# Nanobody substitutions at the surface of a bacterial cupin

The binder covers a patch of strands and neighbouring loops on a bacterial cupin domain-containing protein, where charged residues lie among aromatic and aliphatic side chains. It is a 125-residue nanobody, numbered sequentially along its chain rather than by an antibody scheme. All structures and binding effects described here come from computation, not measurement.

Target: MKNQEVKKKGRRKASRTIQIDNENVRVTSWLFEPNTETGWHKHVYNYIVVPQSEGTLSIENKETKVLHHLKMGKSYYRELGVEHNVINKNDYSFSFIEIELK

Starting design: QVQLVESGGGSVQAGGSLRLSCAASGNLSRFLLMGWFRQGPGKEREGVASIFIFDGDEYYTDSVKGRFTISQDNAKNTIYLQMNSLKPEDTAMYFCAGVLKNVPPYRFNEKFPYWGRGTQVTVSS

Folding the sequences together gives this model.
Amino acid sequence: MKNQEVKKKGRRKASRTIQIDNENVRVTSWLFEPNTETGWHKHVYNYIVVPQSEGTLSIENKETKVLHHLKMGKSYYRELGVEHNVINKNDYSFSFIEIELK
Amino acid sequence: QVQLVESGGGSVQAGGSLRLSCAASGNLSRFLLMGWFRQGPGKEREGVASIFIFDGDEYYTDSVKGRFTISQDNAKNTIYLQMNSLKPEDTAMYFCAGVLKNVPPYRFNEKFPYWGRGTQVTVSS
């Protein structure tokens, strides 16, 4: 007998609003209501994240799951190629600005 | 101040079952994540099972999948570990641990700030 994968009903998507998109940058506002996610995606640009609130997000990639605590205004940088799903597993909303560098 | 108190450990024959409890001193909703860890004789502490308190998602280490079940009772501010089909290699001190919501930046798995005292589980062949 096999271990059947029981698929969860799809999680709702976080709100995504593009604020700027030109030949140099794309700036996207993300708002995560409780139990929402980005969905699986791969970053094709280097990017900066600027948290707009404090919170702990769950990040899933193909091998691991990690918690990433984000502090309001404490920016961080990531190189292209990151492939993951970002999930708000909290009972509070969380937001950040994502700045992709083309 | 957060206190976690484990109970339900003991000695059991291989193939038997035990249920561990971890009572928190406050509401479980204070936690983002709670879990069970174990440390066998001469071994490093390892994660066993965890549960996200808000959405109920459960995670298990491979060696216990299908045999152990983590659960929560928010009314009693308690999480449980139901351990079935116990094996001698499950013998260990079992610890309850938790991560609070809005925890300052630090590496996951290296700093669970809240731990219980542990409860011994011994499985004889």
């Amino acid at each position: 007998m096999k271990n059947q994968e029981v698929k969860k009903k799809g999680r709702r998507k976080a709100s995504r609003t593009i604020q700027i998109d030109n030949e140099n940058v794309r700036v996207t506002s993300w708002l995560f209501e409780p139990n929402t996610e980005t969905g699986w995606h791969k970053h094709v640009y280097n990017y900066i994240v600027v948290p707009q609130s404090e919170g702990t997000l769950s990040i899933e990639n193909k091998e691991t799951k990690v918690l990433h605590h984000l502090k309001m205004g404490k920016s961080y940088y990531r190189e292209l190629g990151v492939e993951h799903n970002v999930i708000n597993k909290n009972d509070y909303s969380f937001s950040f600005i994502e700045i992709e560098l083309k | 101040q957060v206190q976690l108190v484990e109970s339900g450990g003991g000695s059991v024959q291989a193939g038997g079952s035990l249920r561990l409890s971890c009572a928190a001193s406050g509401n479980l909703s204070r936690f983002l994540l709670m879990g069970w860890f174990r440390q066998g004789p001469g071994k490093e502490r390892e994660g066993v099972a965890s549960i996200f308190i808000f959405d109920g998602d459960e995670y298990y280490t491979d060696s216990v999948k299908g045999r152990f079940t983590i659960s929560q009772d928010n009314a009693k501010n308690t999480i449980y570990l139901q351990m079935n089909s116990l094996k001698p290699e499950d013998t260990a001190m079992y610890f309850c641990a938790g991560v609070l919501k809005n925890v300052p930046p630090y590496r996951f798995n290296e700093k669970f700030p809240y731990w219980g005292r542990g409860t011994q589980v011994t499985v004889s062949s």

Initially, the nanobody's CDR1 and CDR2 loops gather around target L67 and K89, while CDR3 reaches H69, D91 and Y92. Each candidate is built from and compared with the reference, the best design so far.

## 1. Positions 105 and 107

The first candidate changes P to R at position 105 and R to K at position 107, both in CDR3. P105 rests against target H69, while R107 has no lasting contact. The result is a large predicted loss, with no reliable binding mode to show which substitution is responsible.

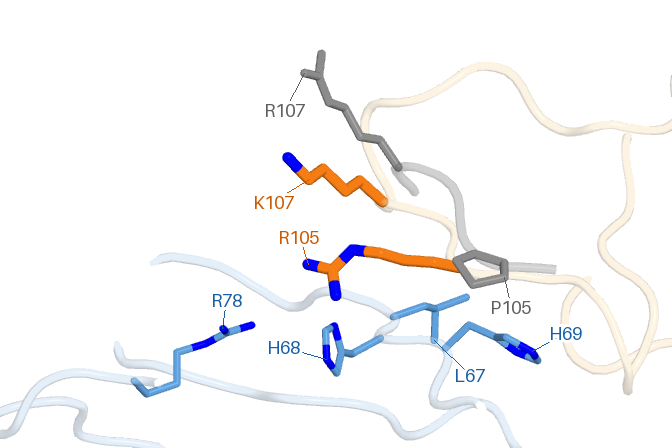
P105R and R107K overlaid on the earlier pose near target L67, H68, H69 and R78, with old side chains gray, new ones orange and target residues blue. In every panel, a dashed line is a polar contact in that particular model; the text counts only contacts that most of the models share.

## 2. Position 101

K to D at position 101 replaces a CDR3 lysine that lies against target D91 and Y92 and forms a salt bridge with D91. Predicted affinity falls sharply, and the complex is uncertain. Charge reversal probably turns attraction to D91 into repulsion.

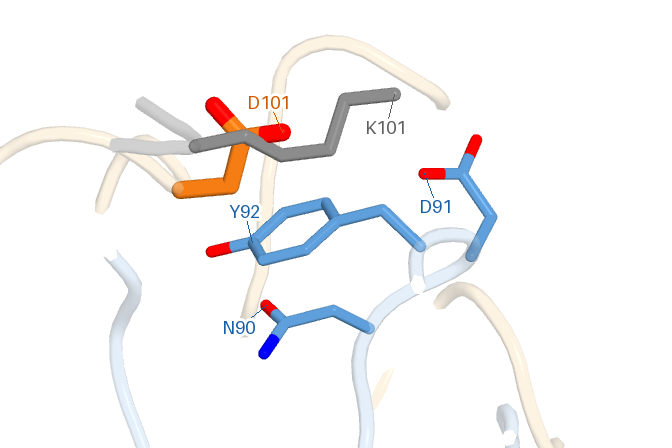
K101D beside target N90, D91 and Y92.

## 3. Position 33

In CDR1, L to T at position 33 alters a residue that only grazes target L67. The candidate is predicted to bind worse and has no dependable placement. So faint a contact explains little, though leucine may support the loop's shape.

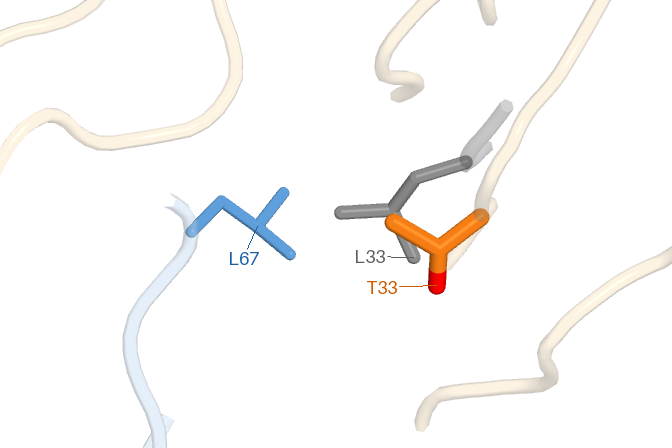
L33T near target L67.

## 4. Positions 101 and 105

This candidate combines K to R at position 101 with P to R at position 105. The lysine pairs with target D91 and touches Y92, and the proline meets H69. Predicted affinity rises, and the candidate becomes the reference.

The pose shifts. R101 keeps the D91 salt bridge and Y92 contact and adds a backbone hydrogen bond to target T56, while R105 lies against target V66. Binder P104 and Y106 now pair backbone to backbone with target H69 and L67, although binder N102 leaves Y92 and F54 leaves target P34. The strand-like pairing plausibly outweighs these losses, but this comparison cannot divide credit between the substitutions.

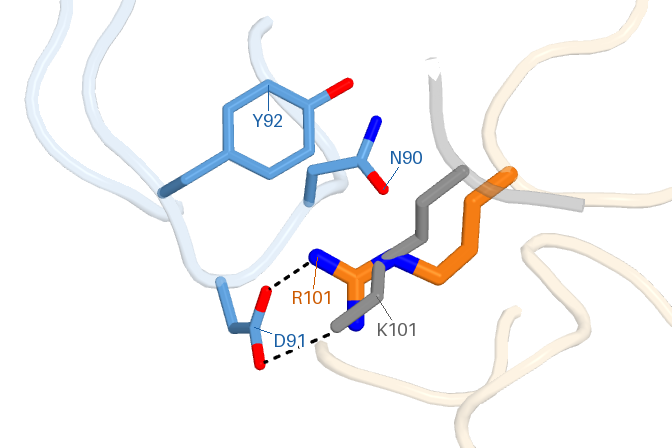
K101R with target N90, D91 and Y92.

## 5. Positions 54 and 102

F to R at position 54 accompanies N to S at position 102. In CDR2, F54 covers target N90 and D91; in CDR3, N102 touches target H69. The pair is expected to hurt badly, and the binder's position is unresolved. Losing the flat aromatic surface may matter, as may shortening the asparagine.

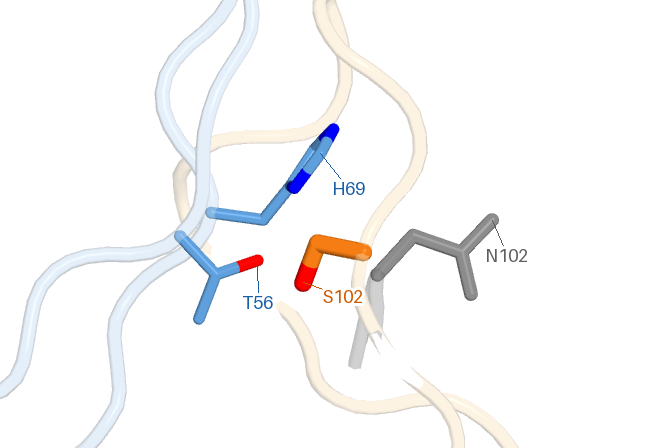
N102S overlaid on the earlier pose, near target T56 and H69.

## 6. Positions 59 and 109

Here the substitutions are Y to R at position 59, a CDR2 residue lying against target K65, and N to S at position 109, a CDR3 residue without a persistent contact. The candidate is predicted to bind much worse, with no trustworthy pose. Arginine beside a lysine could be repulsive, although its effect is not isolated.

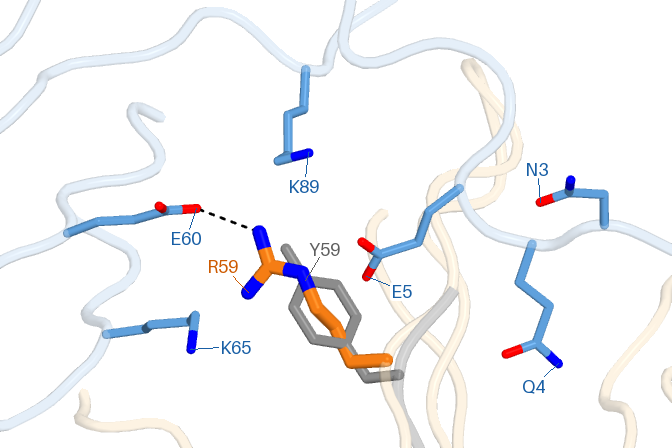
Y59R among target N3, Q4, E5, E60, K65 and K89.

## 7. Positions 32 and 52

L to V at position 32 and F to W at position 52 alter hydrophobic residues in CDR1 and CDR2. Both touch target L67 and K89, and L32 also reaches T56. Together they give a predicted loss.

W52 keeps the old contacts, but V32 only brushes target L67, K89 and N90. Binder V103 gains L67, while Y59 loses target K65. Valine may be too short, or the larger ring may displace its neighbours.

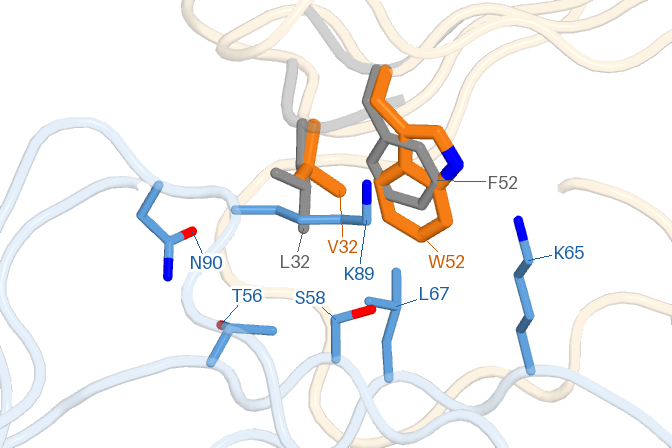
L32V and F52W with target T56, S58, K65, L67, K89 and N90.

## 8. Positions 32 and 55

L to N at position 32 is paired with D to Y at position 55. L32 sits against target T56, L67 and K89, while D55 in CDR2 forms salt bridges with R11 and K89 and a backbone hydrogen bond to K8. Predicted affinity drops steeply, and no convincing complex emerges. Polar asparagine may suit the greasy contact poorly, and tyrosine may be too bulky.

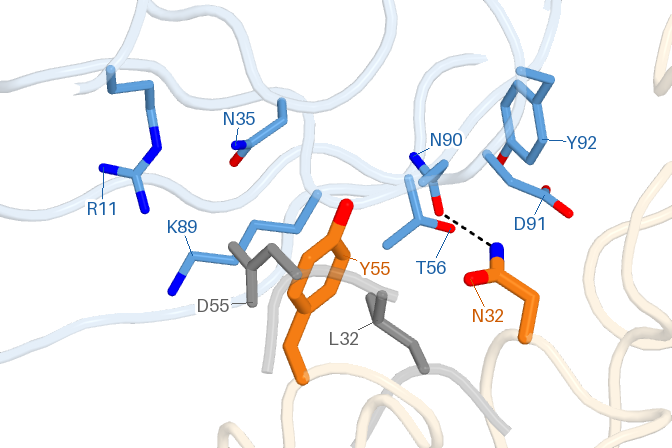
L32N and D55Y with target R11, N35, T56, K89, N90, D91 and Y92.

## 9. Positions 101 and 108

R to K at position 101 comes with F to Y at position 108, both in CDR3. R101 engages target T56, D91 and Y92; F108 rests on target K65 and pairs with its backbone. Although chemically conservative, the combination is predicted to be very harmful. The pose is too uncertain to reveal a cause.

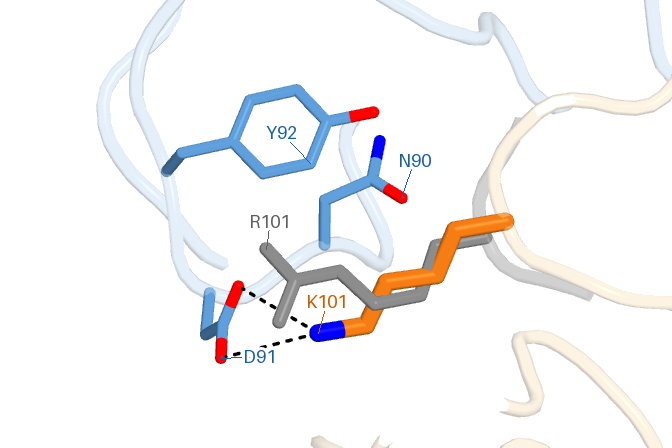
R101K near target N90, D91 and Y92.

## 10. Positions 54 and 57

This candidate carries F to L at position 54 and D to E at position 57. In CDR2, F54 contacts target N90 and D91, and D57 forms salt bridges with R11 and K89. A large predicted loss follows, without a dependable pose. Hydrophobicity and charge are preserved, so ring shape or side-chain length may matter.

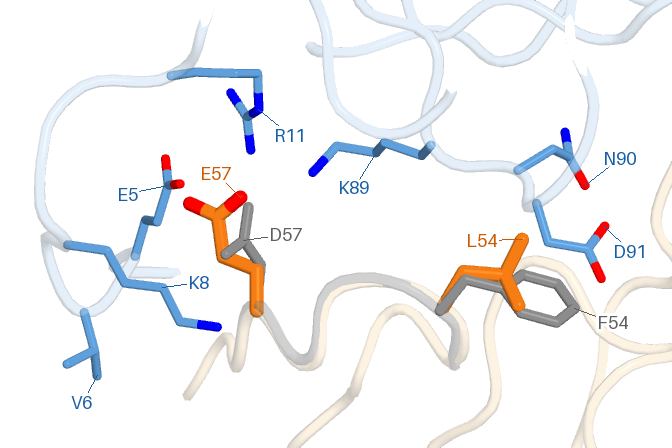
F54L and D57E overlaid on the earlier pose, with target E5, V6, K8, R11, K89, N90 and D91.

## 11. Positions 55 and 58

D to T at position 55 and E to Q at position 58 remove acidic groups from CDR2. D55 bonds with target K8, R11 and K89, while E58 pairs with the backbone of target V6. The predicted gain is large, and this candidate becomes the reference.

T55 nestles against target N35 and K89, Q58 lightly touches the stretch from Q4 to K7, and binder V103 gains target L67. Binder D57 still offers a negative charge to R11 and K89, so the salt bridges from position 55 may be dispensable. Less negative charge near target E5 could also help, but neither substitution is tested alone.

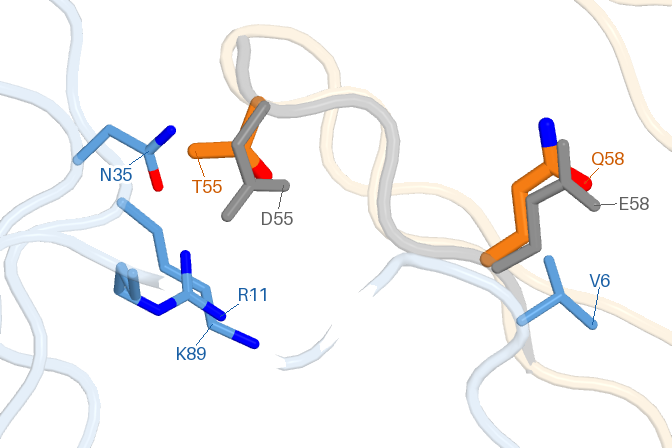
D55T and E58Q with target V6, R11, N35 and K89.

## 12. Positions 101 and 108

R to K at position 101 is now combined with F to W at position 108. The arginine engages target T56, D91 and Y92, and the phenylalanine holds target K65. The candidate is predicted to bind far worse.

K101 retains only D91, and W108 moves to target L67, giving up the backbone pairing with K65. Binder P104 also loses its bond to target H69. CDR3 appears to loosen from the strand, through either substitution or both.

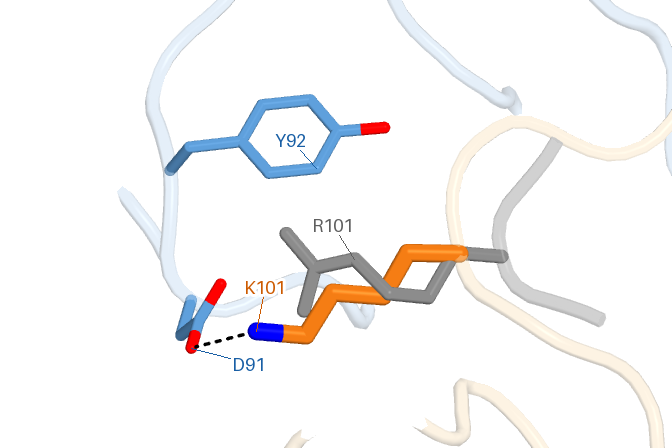
R101K beside target D91 and Y92.

## 13. Positions 106 and 107

In CDR3, the substitutions are Y to V at position 106 and R to D at position 107. Y106 lies on target L67 and pairs with its backbone, while R107 touches target T64 and V66. They are expected to hurt considerably.

V106 keeps the backbone bond but loses the side-chain contact, and D107 finds no stable partner. Binder V103 also leaves L67. Despite new contacts elsewhere, including binder Y59 with target E60, reduced coverage of the strand is a likely cause.

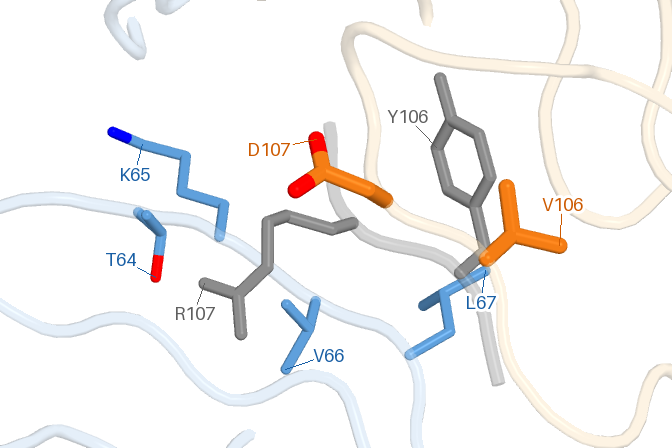
Y106V and R107D along target T64, K65, V66 and L67.

## 14. Position 101

R to K at position 101 is made alone, replacing the arginine that engages target T56, D91 and Y92. Predicted affinity falls a long way.

Lysine preserves the D91 salt bridge but loses the T56 bond and Y92 contact, and binder L32 leaves target K89. Positive charge therefore seems insufficient: arginine's reach and flat guanidinium group probably matter. This substitution could also account for much of the predicted loss in candidates 9 and 12.

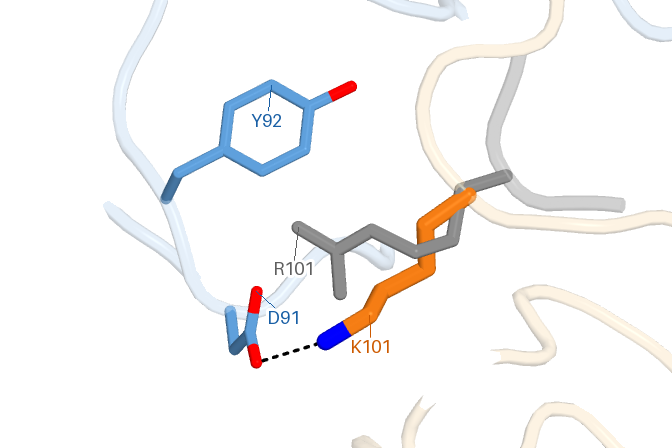
The single substitution R101K with target D91 and Y92.

## 15. Positions 101 and 102

R to Y at position 101 joins N to K at position 102. R101 links target T56, D91 and Y92, whereas N102 only skims T56 and H69. The pair is predicted to be strongly harmful and leaves the binding mode unsettled. Tyrosine cannot form the D91 salt bridge, a plausible cause, though the new lysine may contribute.

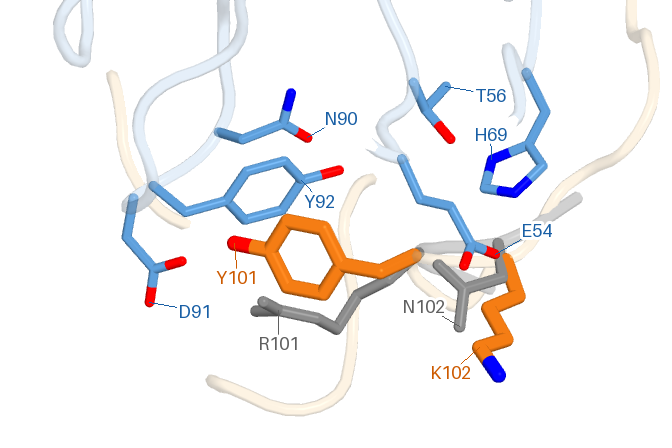
R101Y and N102K with target E54, T56, H69, N90, D91 and Y92.

## 16. Positions 101 and 109

The substitutions are R to N at position 101, the partner of target T56, D91 and Y92, and N to P at position 109, which has marginal contact with target M1. The predicted loss is large, and no reliable complex forms. Asparagine lacks arginine's charge and reach, and proline may also distort CDR3.

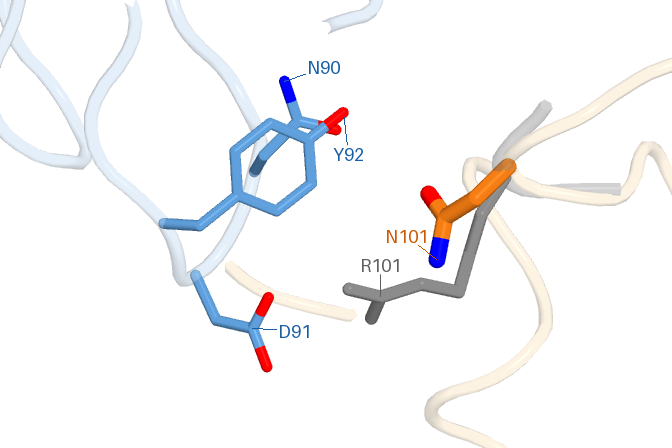
R101N overlaid on the earlier pose, near target N90, D91 and Y92.

## 17. Position 106

Y to F at position 106 removes the hydroxyl from a residue that lies on target L67 and pairs with its backbone. The candidate is predicted to bind better and becomes the reference.

F106 keeps both interactions. Binder framework residue F37 gains target M1, while R107 loses target T64. A fully nonpolar ring may suit leucine better, although the contacts do not clearly explain the gain.

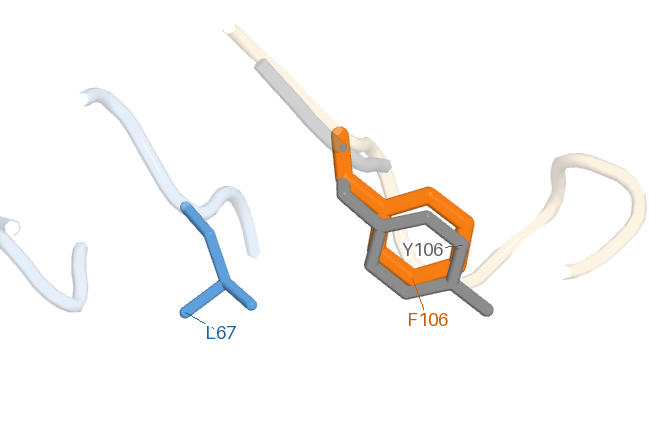
Y106F against target L67.

## What the target favors

Candidate 17 is the best design overall, with a confidently modelled interface and far better predicted binding than the start. It carries T55, Q58, R101, R105 and F106.

Final design: QVQLVESGGGSVQAGGSLRLSCAASGNLSRFLLMGWFRQGPGKEREGVASIFIFTGDQYYTDSVKGRFTISQDNAKNTIYLQMNSLKPEDTAMYFCAGVLRNVPRFRFNEKFPYWGRGTQVTVSS

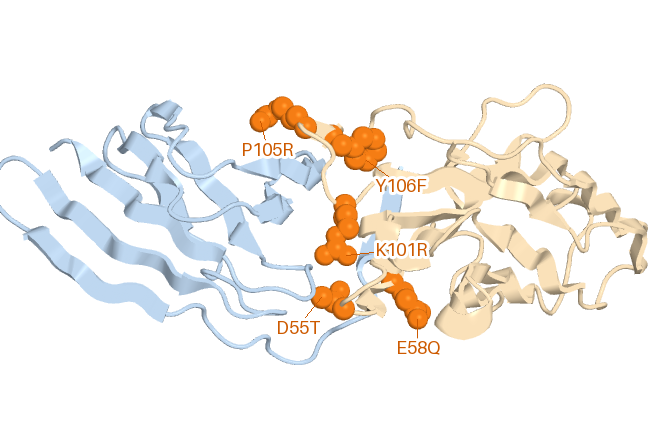
The final complex, with the target pale blue, the binder pale orange and side chains that differ from the start as orange spheres.

The predictions favor a CDR3 that runs along target K65 to H69, with backbone bonds from binder P104, F106 and F108, and with R105 and R107 against target V66. Target L67 is the hydrophobic centre, covered by binder L32, F52, V103 and F106. The clearest side-chain preferences are arginine at position 101, facing target D91, and phenylalanine over tyrosine at 106.

In CDR2, the favored arrangement has F54 over target N90 and D91, D57 paired with target R11 and K89, and Y59 against target K65. Neutral T55 and Q58 are supported as a pair. Binder S50, Q58, Y59 and Y60 also engage the target's N-terminal segment.

The predictions argue against lysine or aspartate at binder position 101 and threonine at 33. With less certainty, because the substitutions come in pairs, they also disfavor other replacements at 101, smaller or polar residues at 32, larger rings at 52 or 108, a longer acid at 57, and loss of the ring at 54, 59 or 106.